Interviewer: What chemical problem does this site pose?

Designer: The target, a GyrI-like small molecule binding domain-containing protein from Bacteroidaceae, mixes hydrophobic side chains with acidic and polar ones. A binder has to cover the former without leaving the latter short of partners. All complexes here are models, and every binding outcome is predicted from them rather than measured.

Interviewer: The target sequence is: MEGELKINGKDMYAEYGMFLTEKSQGDYFNLSELLKPSKMKPYTSVSFREENGEKLPEKLPEPKREARDFQLYVAIVGDTPELFSAKYAAVMQLLSSGWLNMDISLTGRTYKVYYQECTAYEPLTGTEDGEVICRMKLKFREPNPEF

The starting nanobody, numbered sequentially along its chain, is: QVQLVESGGGSVQAGGSLRLSCAASGNTYGIRIYGWFRQAPGKEREGVAALRNVGDRTYYADSVKGRFTVSLDNAKNTVYLQMNSLKPEDTALYYCAARDGLDTRGILDPDKYDYWGQGTQVTVSA

Folding the sequences together gives this model.
């Protein structure tokens, strides 16, 4: 748990009880999102109405990548409703704070992103201990992906 | 692709103690729950103890509460079962198992687990 996800140098589990999780056992959603390569920008070309296809330079320029969106399933755990509420609020404040440097041990990589939205929120509360757990699907944009 | 390897089984007289170890290796991403199960000859496999590593929650079958303790060493990816005050009815092949997810309903149900070790024999003589 500790060391699996850091945002802006903060260990998210140690600080806020937040960690990467999956929707279902064995689905590998987060890994798939992180490793899916970004789309390449189209080359600049000329297309004449009277001709089929398009015209491109004899040598193609160095290809460039598009920005990409990706989503991650995360969970937040609090031992009590009060602790959960405080952790949840702190996480949402951090996510809304601007640039995020996300260190993800699953891939061994750092992602410079900004938070866009929560696309799914699932309360998992039902434990007998007063424990509160949620699972969220968070959407981020990486403007300059490495691949 | 998690590999689980149990060790620490053996023979002991009633009232004695044993400590089982389960070393987890390979890709443990998403593994949040470890369980100990046992199967005596002619009986169905039954849940003994389980641990969810989020919040370090522990769960025990009624037959072992107060005698057995499950614990996790995160640095070694190793789960332990400390078995004290052993009885002849504790004689069984003991298995380590693992799964992902956070739901603890049926945490002692062997059908909820995806990864299994080969087992280690525990024999308790009267």
């Amino acid at each position: 748990m500790e060391g699996e996800l850091k945002i802006n140098g903060k260990d998210m589990y140690a600080e806020y009880g937040m960690f990467l999780t999956e929707k279902s056992q064995g689905d590998y959603f987060n890994l798939s999102e992180l490793l899916k390569p970004s789309k390449m920008k189209p080359y600049t070309s000329v297309s004449f109405r009277e001709e089929n296809g398009e015209k491109l330079p004899e040598k193609l320029p160095e290809p460039k990548r598009e920005a990409r969106d990706f989503q991650l399933y995360v969970a937040i755990v609090g031992d009590t409703p009060e602790l959960f509420s405080a952790k949840y609020a702190a996480v949402m404040q951090l996510l809304s704070s601007g640039w995020l440097n996300m260190d993800i041990s699953l891939t061994g990589r750092t992602y410079k992103v900004y938070y866009q939205e929560c696309t799914a929120y699932e309360p998992l509360t039902g434990t007998e201990d007063g424990e509160v757990i949620c699972r969220m699907k968070l959407k981020f944009r990486e403007p300059n992906p490495e691949f | 692709q998690v590999q689980l390897v149990e060790s620490g089984g053996g023979s002991v007289q009633a009232g004695g103690s044993l400590r089982l170890s389960c070393a987890a290796s390979g890709n443990t991403y998403g593994i949040r729950i470890y369980g100990w199960f046992r199967q005596a000859p002619g009986k169905e496999r039954e849940g003994v103890a389980a641990l969810r590593n989020v919040g370090d929650r522990t769960y025990y079958a009624d037959s072992v509460k107060g005698r057995f303790t499950v614990s996790l060493d995160n640095a070694k990816n190793t789960v332990y079962l400390q078995m004290n005050s052993l009885k002849p009815e504790d004689t069984a092949l003991y298995y380590c198992a693992a799964r992902d997810g956070l739901d603890t309903r049926g945490i002692l149900d062997p059908d909820k687990y995806d990864y299994w070790g080969q087992g280690t024999q525990v024999t308790v003589s009267a």

That is our initial reference. What does D114E do in its CDR3?

Designer: Binder D114 rests against target Q25. Predicted binding is about the same after the change. The glutamate finds no lasting partner, suggesting that this contact matters little.

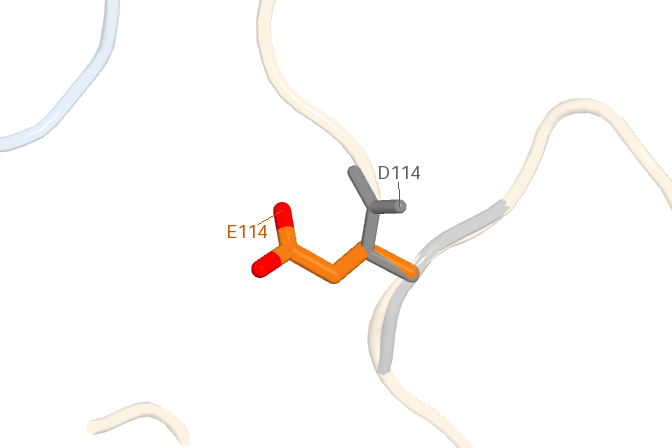
D114E, with the old binder overlaid on the new pose, the old side chain gray and the new orange; target residues, blue elsewhere, are too distant to draw. Throughout, dashed lines are the polar contacts of just the one model drawn; the text follows the consensus of the predictions, so the two can differ.

Interviewer: And R32L, in CDR1?

Designer: The arginine touches target M1, forms a salt bridge with E4 and hydrogen-bonds to the L20 backbone. Predicted affinity is essentially unchanged. Leucine only grazes target M1 and F19, so those polar bonds appear dispensable.

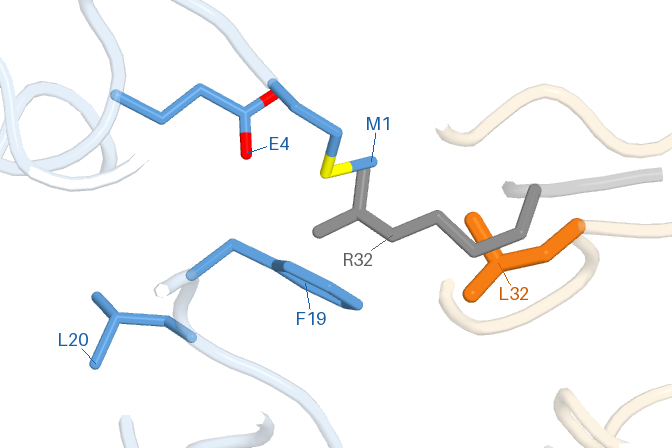
R32L beside target M1, E4, F19 and L20.

Interviewer: What if D114N removes the charge beside target Q25?

Designer: The mutant is level with the reference by the score. Asparagine also loses the aspartate's contact with Q25. The starting nanobody remains the reference.

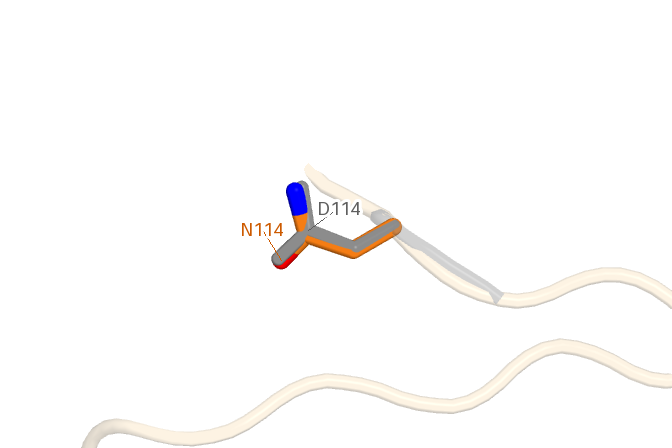
D114N, with the old binder overlaid on the new pose and no target residue near enough to draw.

Interviewer: How about R52H, in CDR2?

Designer: Binder R52 forms a salt bridge with target E131. With histidine, predicted binding is much weaker, and the model gives no reliable pose. Histidine is shorter and mostly neutral, so it probably cannot replace that charge pair.

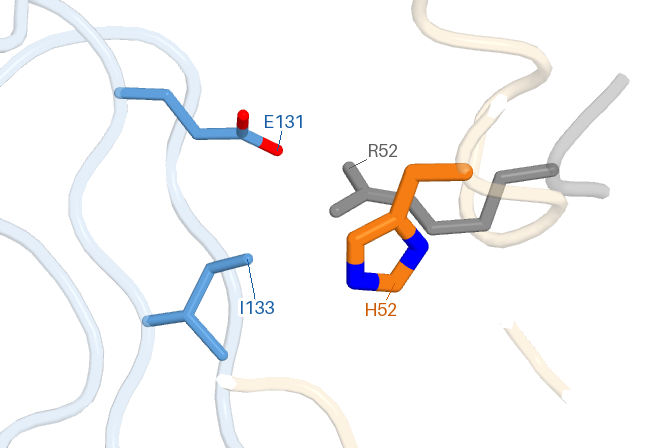
R52H with target E131 and I133.

Interviewer: What happens with R57Q, in the same loop?

Designer: This arginine pairs with target D79 and E131. Predicted affinity decreases. The mutant's placement is uncertain, but a plausible reason is that glutamine, though able to hydrogen-bond, cannot offset the acids' charge.

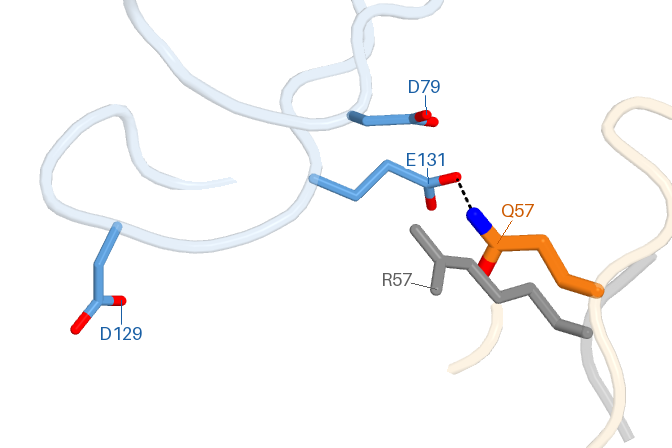
R57Q with target D79, D129 and E131.

Interviewer: What does G30N do in CDR1?

Designer: The glycine has no consistent contact with the target. Predicted binding is stronger, and this mutant becomes the reference. Asparagine lies against target E22 and hydrogen-bonds to its backbone, while binder Y29 loses its hydrogen bond to E22. A small amide seems to suit this polar loop.

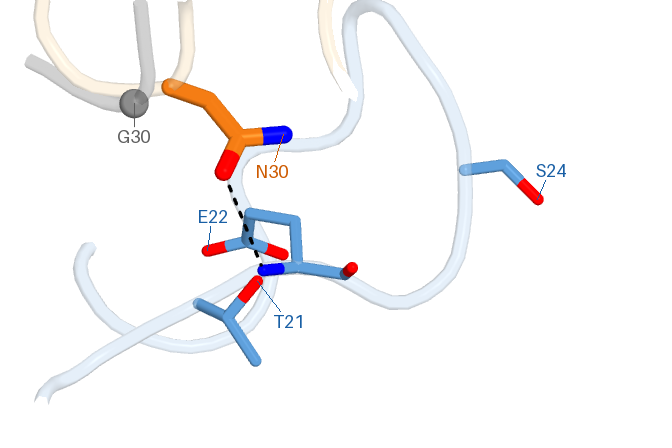
G30N beside target T21, E22 and S24.

Interviewer: And D103T, in CDR3?

Designer: Binder D103 has no stable partner on the target. Predicted affinity increases, so the change is carried forward. Threonine meets target L124. Farther away, binder N27 and I31 engage target Q25 as binder D114 lets go of it. The gain may owe as much to that rearrangement as to the threonine's own contact.

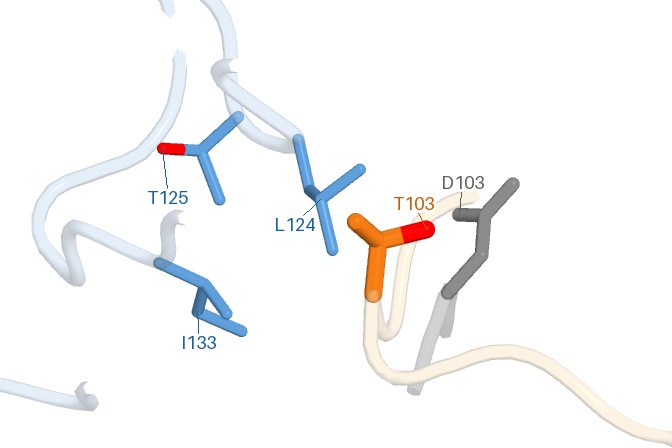
D103T near target L124, T125 and I133.

Interviewer: What about I31M, in CDR1?

Designer: The isoleucine now leans on target Q25. The mutant is superior by the score and takes over as the reference. Methionine keeps that contact, while binder N27 gains a hydrogen bond to the target's G26 backbone and binder Y29 gains contacts with E22 and Y28. Binder N30 loses its backbone partner, and V54 loses some packing. Perhaps the flexible, unbranched side chain lets CDR1 settle better against the target loop.

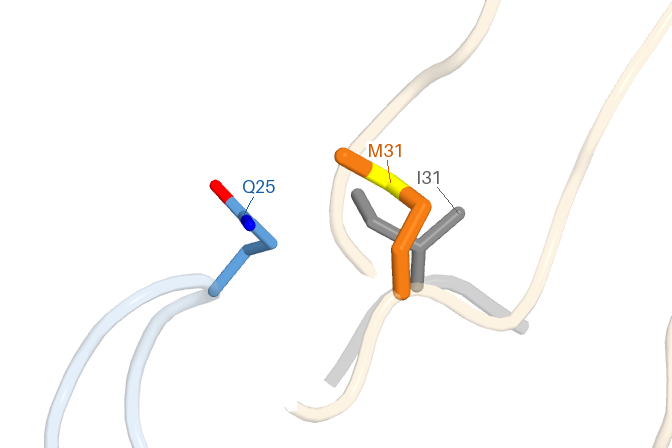
I31M beside target Q25.

Interviewer: Does a larger ring make a difference in Y115W?

Designer: This CDR3 tyrosine just brushes target Q25. Predicted affinity holds about steady, and the reference stays. Tryptophan sits more fully against Q25, but binder N27 loses its bond to target G26, so gains and losses may cancel.

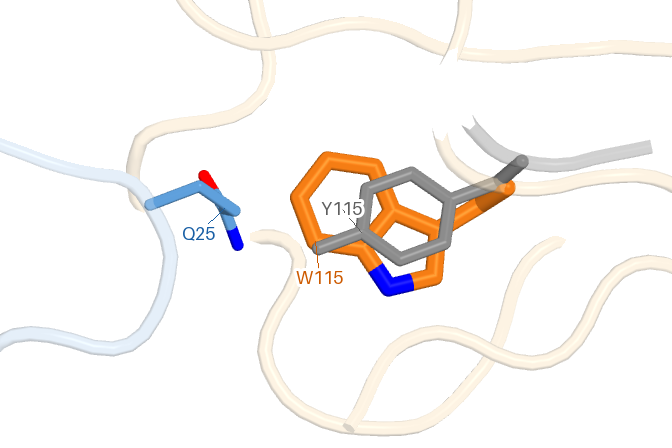
Y115W beside target Q25.

Interviewer: What comes of T103D, which restores the starting residue?

Designer: The threonine contacts target L124. Predicted affinity is higher, making this the reference, with G30N and I31M retained. Aspartate now rests on target T125, and a few CDR1 contacts disappear. The contacts don't explain why both directions are favored. The intervening I31M may alter the preference, or the ranking may be imprecise here.

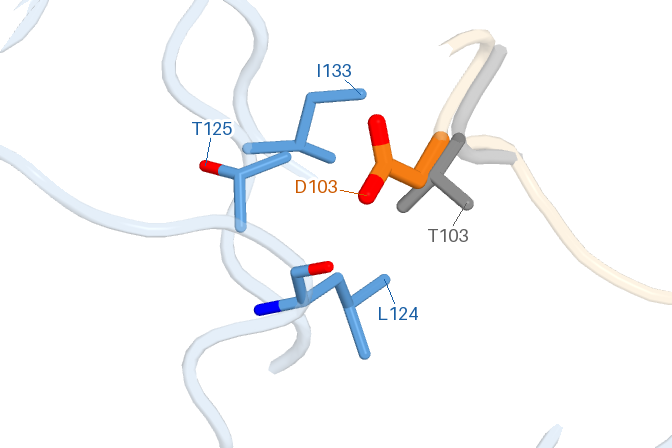
T103D near target L124, T125 and I133.

Interviewer: How does N30L fare in CDR1?

Designer: In the current reference, binder N30 hydrogen-bonds to target T21. Predicted affinity decreases sharply. Leucine lies against target T21 and E22, but the nanobody shifts, and its N27 loses hydrogen bonds to target Q25 and G26. Binder R32 regains its polar bonds without rescuing the result. A bulky nonpolar group probably fits poorly against this loop.

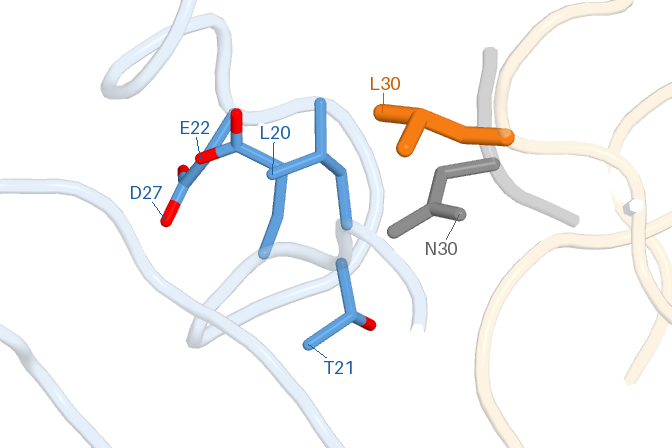
N30L among target L20, T21, E22 and D27.

Interviewer: And R52N?

Designer: The arginine still pairs with target E131. Predicted binding is far weaker, and no dependable pose emerges. As with histidine, the likely problem is a loss of both reach and positive charge.

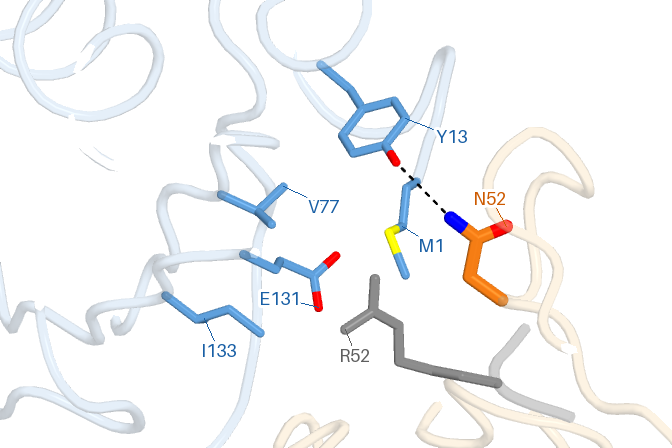
R52N with target M1, Y13, V77, E131 and I133.

Interviewer: What does removing a hydroxyl do in Y29F?

Designer: Binder Y29, in CDR1, nestles against target E22, G26, D27 and Y28, with hydrogen bonds involving backbone to Q25 and G26. The mutant is markedly inferior by the score. Phenylalanine sits against target L106 instead, and binder N27 loses its hold on G26. The hydroxyl may help keep the ring in polar surroundings, though no bond in the reference pins down its role.

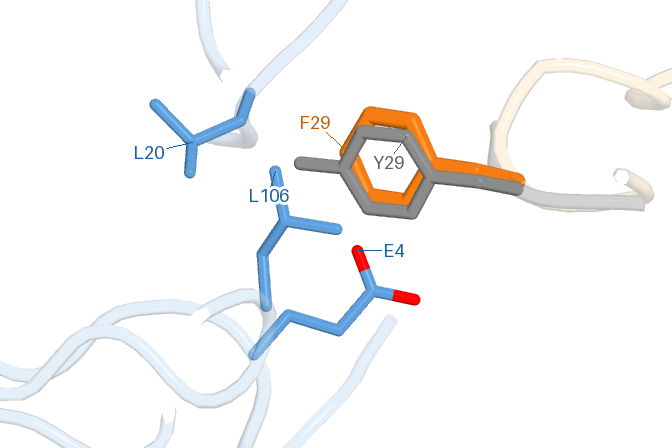
Y29F, with the old binder overlaid on the new pose, near target E4, L20 and L106.

Interviewer: What about R52S?

Designer: Again the change replaces the arginine that bridges to target E131. Predicted affinity is much lower. Serine makes no sustained contact, and although binder T104 picks up a hydrogen bond to E131, a neutral partner appears to be a poor substitute.

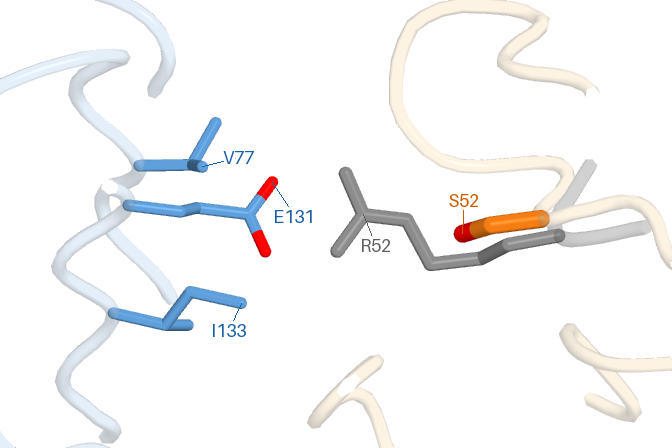
R52S with target V77, E131 and I133.

Interviewer: And the neighboring change, N53L?

Designer: This CDR2 asparagine makes only glancing contact with target M1. Predicted binding is weaker. Leucine scarcely reaches target Y13, yet the pose moves and binder N27 loses its bonds to target Q25 and G26. The effect may be indirect, through the shape of CDR2, since local contacts explain little.

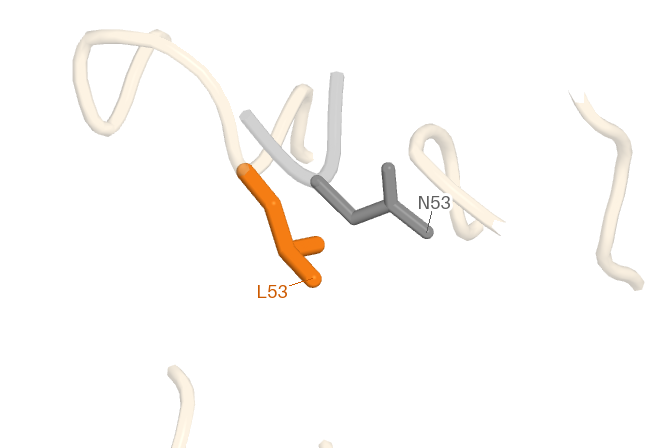
N53L, with no target residue close enough to draw.

Interviewer: What does L102E do in CDR3?

Designer: The leucine sits on target F19 and I133. Predicted affinity decreases greatly. Glutamate touches target F19 and L124, hydrogen-bonds to T21 and forms a salt bridge with R135, while CDR1 loses bonds to Q25 and G26. Stripping water from a charge beside hydrophobic residues probably costs more than the new bonds repay.

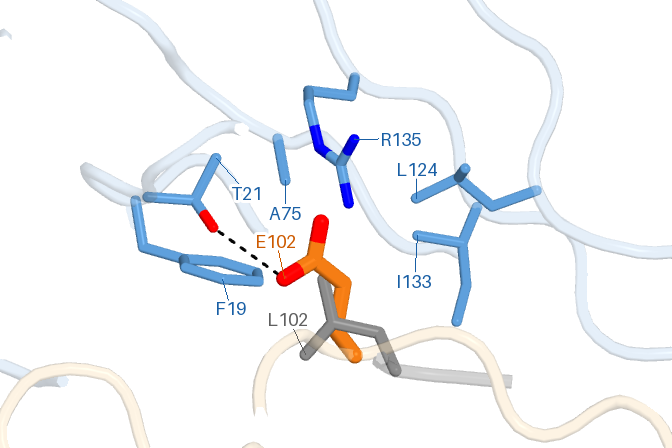
L102E among target F19, T21, A75, L124, I133 and R135.

Interviewer: Which design comes out best overall?

Designer: The reference carrying G30N and I31M, with D103 restored. Its modeled interface is confident, and its predicted binding is far stronger than the starting nanobody's.

Its sequence is: QVQLVESGGGSVQAGGSLRLSCAASGNTYNMRIYGWFRQAPGKEREGVAALRNVGDRTYYADSVKGRFTVSLDNAKNTVYLQMNSLKPEDTALYYCAARDGLDTRGILDPDKYDYWGQGTQVTVSA

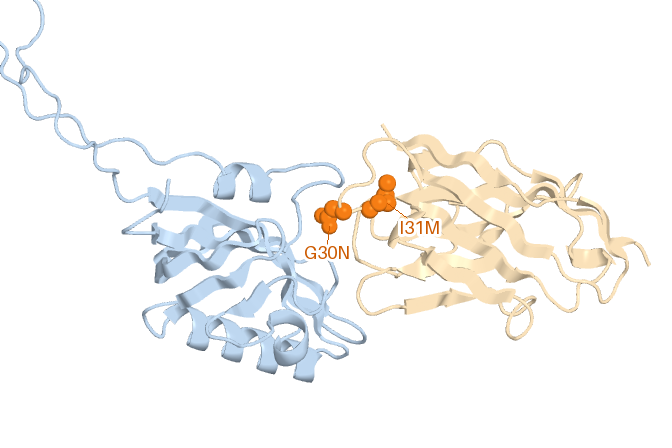
The whole final complex, with the target pale blue, the binder pale orange and side chains that differ from the start as orange spheres.

Interviewer: So what does this target want from a binder?

Designer: The predictions favor long, positive side chains facing its acids: binder R52 against target E131, and R57 against D79 and E131. They favor a hydrophobic residue at binder 102, covering target F19 and I133. Binder V54, G55, D100 and R105 also make contacts, but no change tests them.

Along the target loop from T21 to Y28, they favor tyrosine at binder 29, a small amide at 30 and methionine at 31, with N27 bonding to target Q25 and G26. Binder 32, 114 and 115 tolerate the changes tried, while 103 shows no consistent preference.

The predictions argue against short or neutral replacements for the CDR2 arginines, an acid at 102, leucine at 30 or 53, and phenylalanine at 29. Even a new salt bridge can accompany weaker predicted binding when the surroundings don't suit the side chain or the loops lose their fit.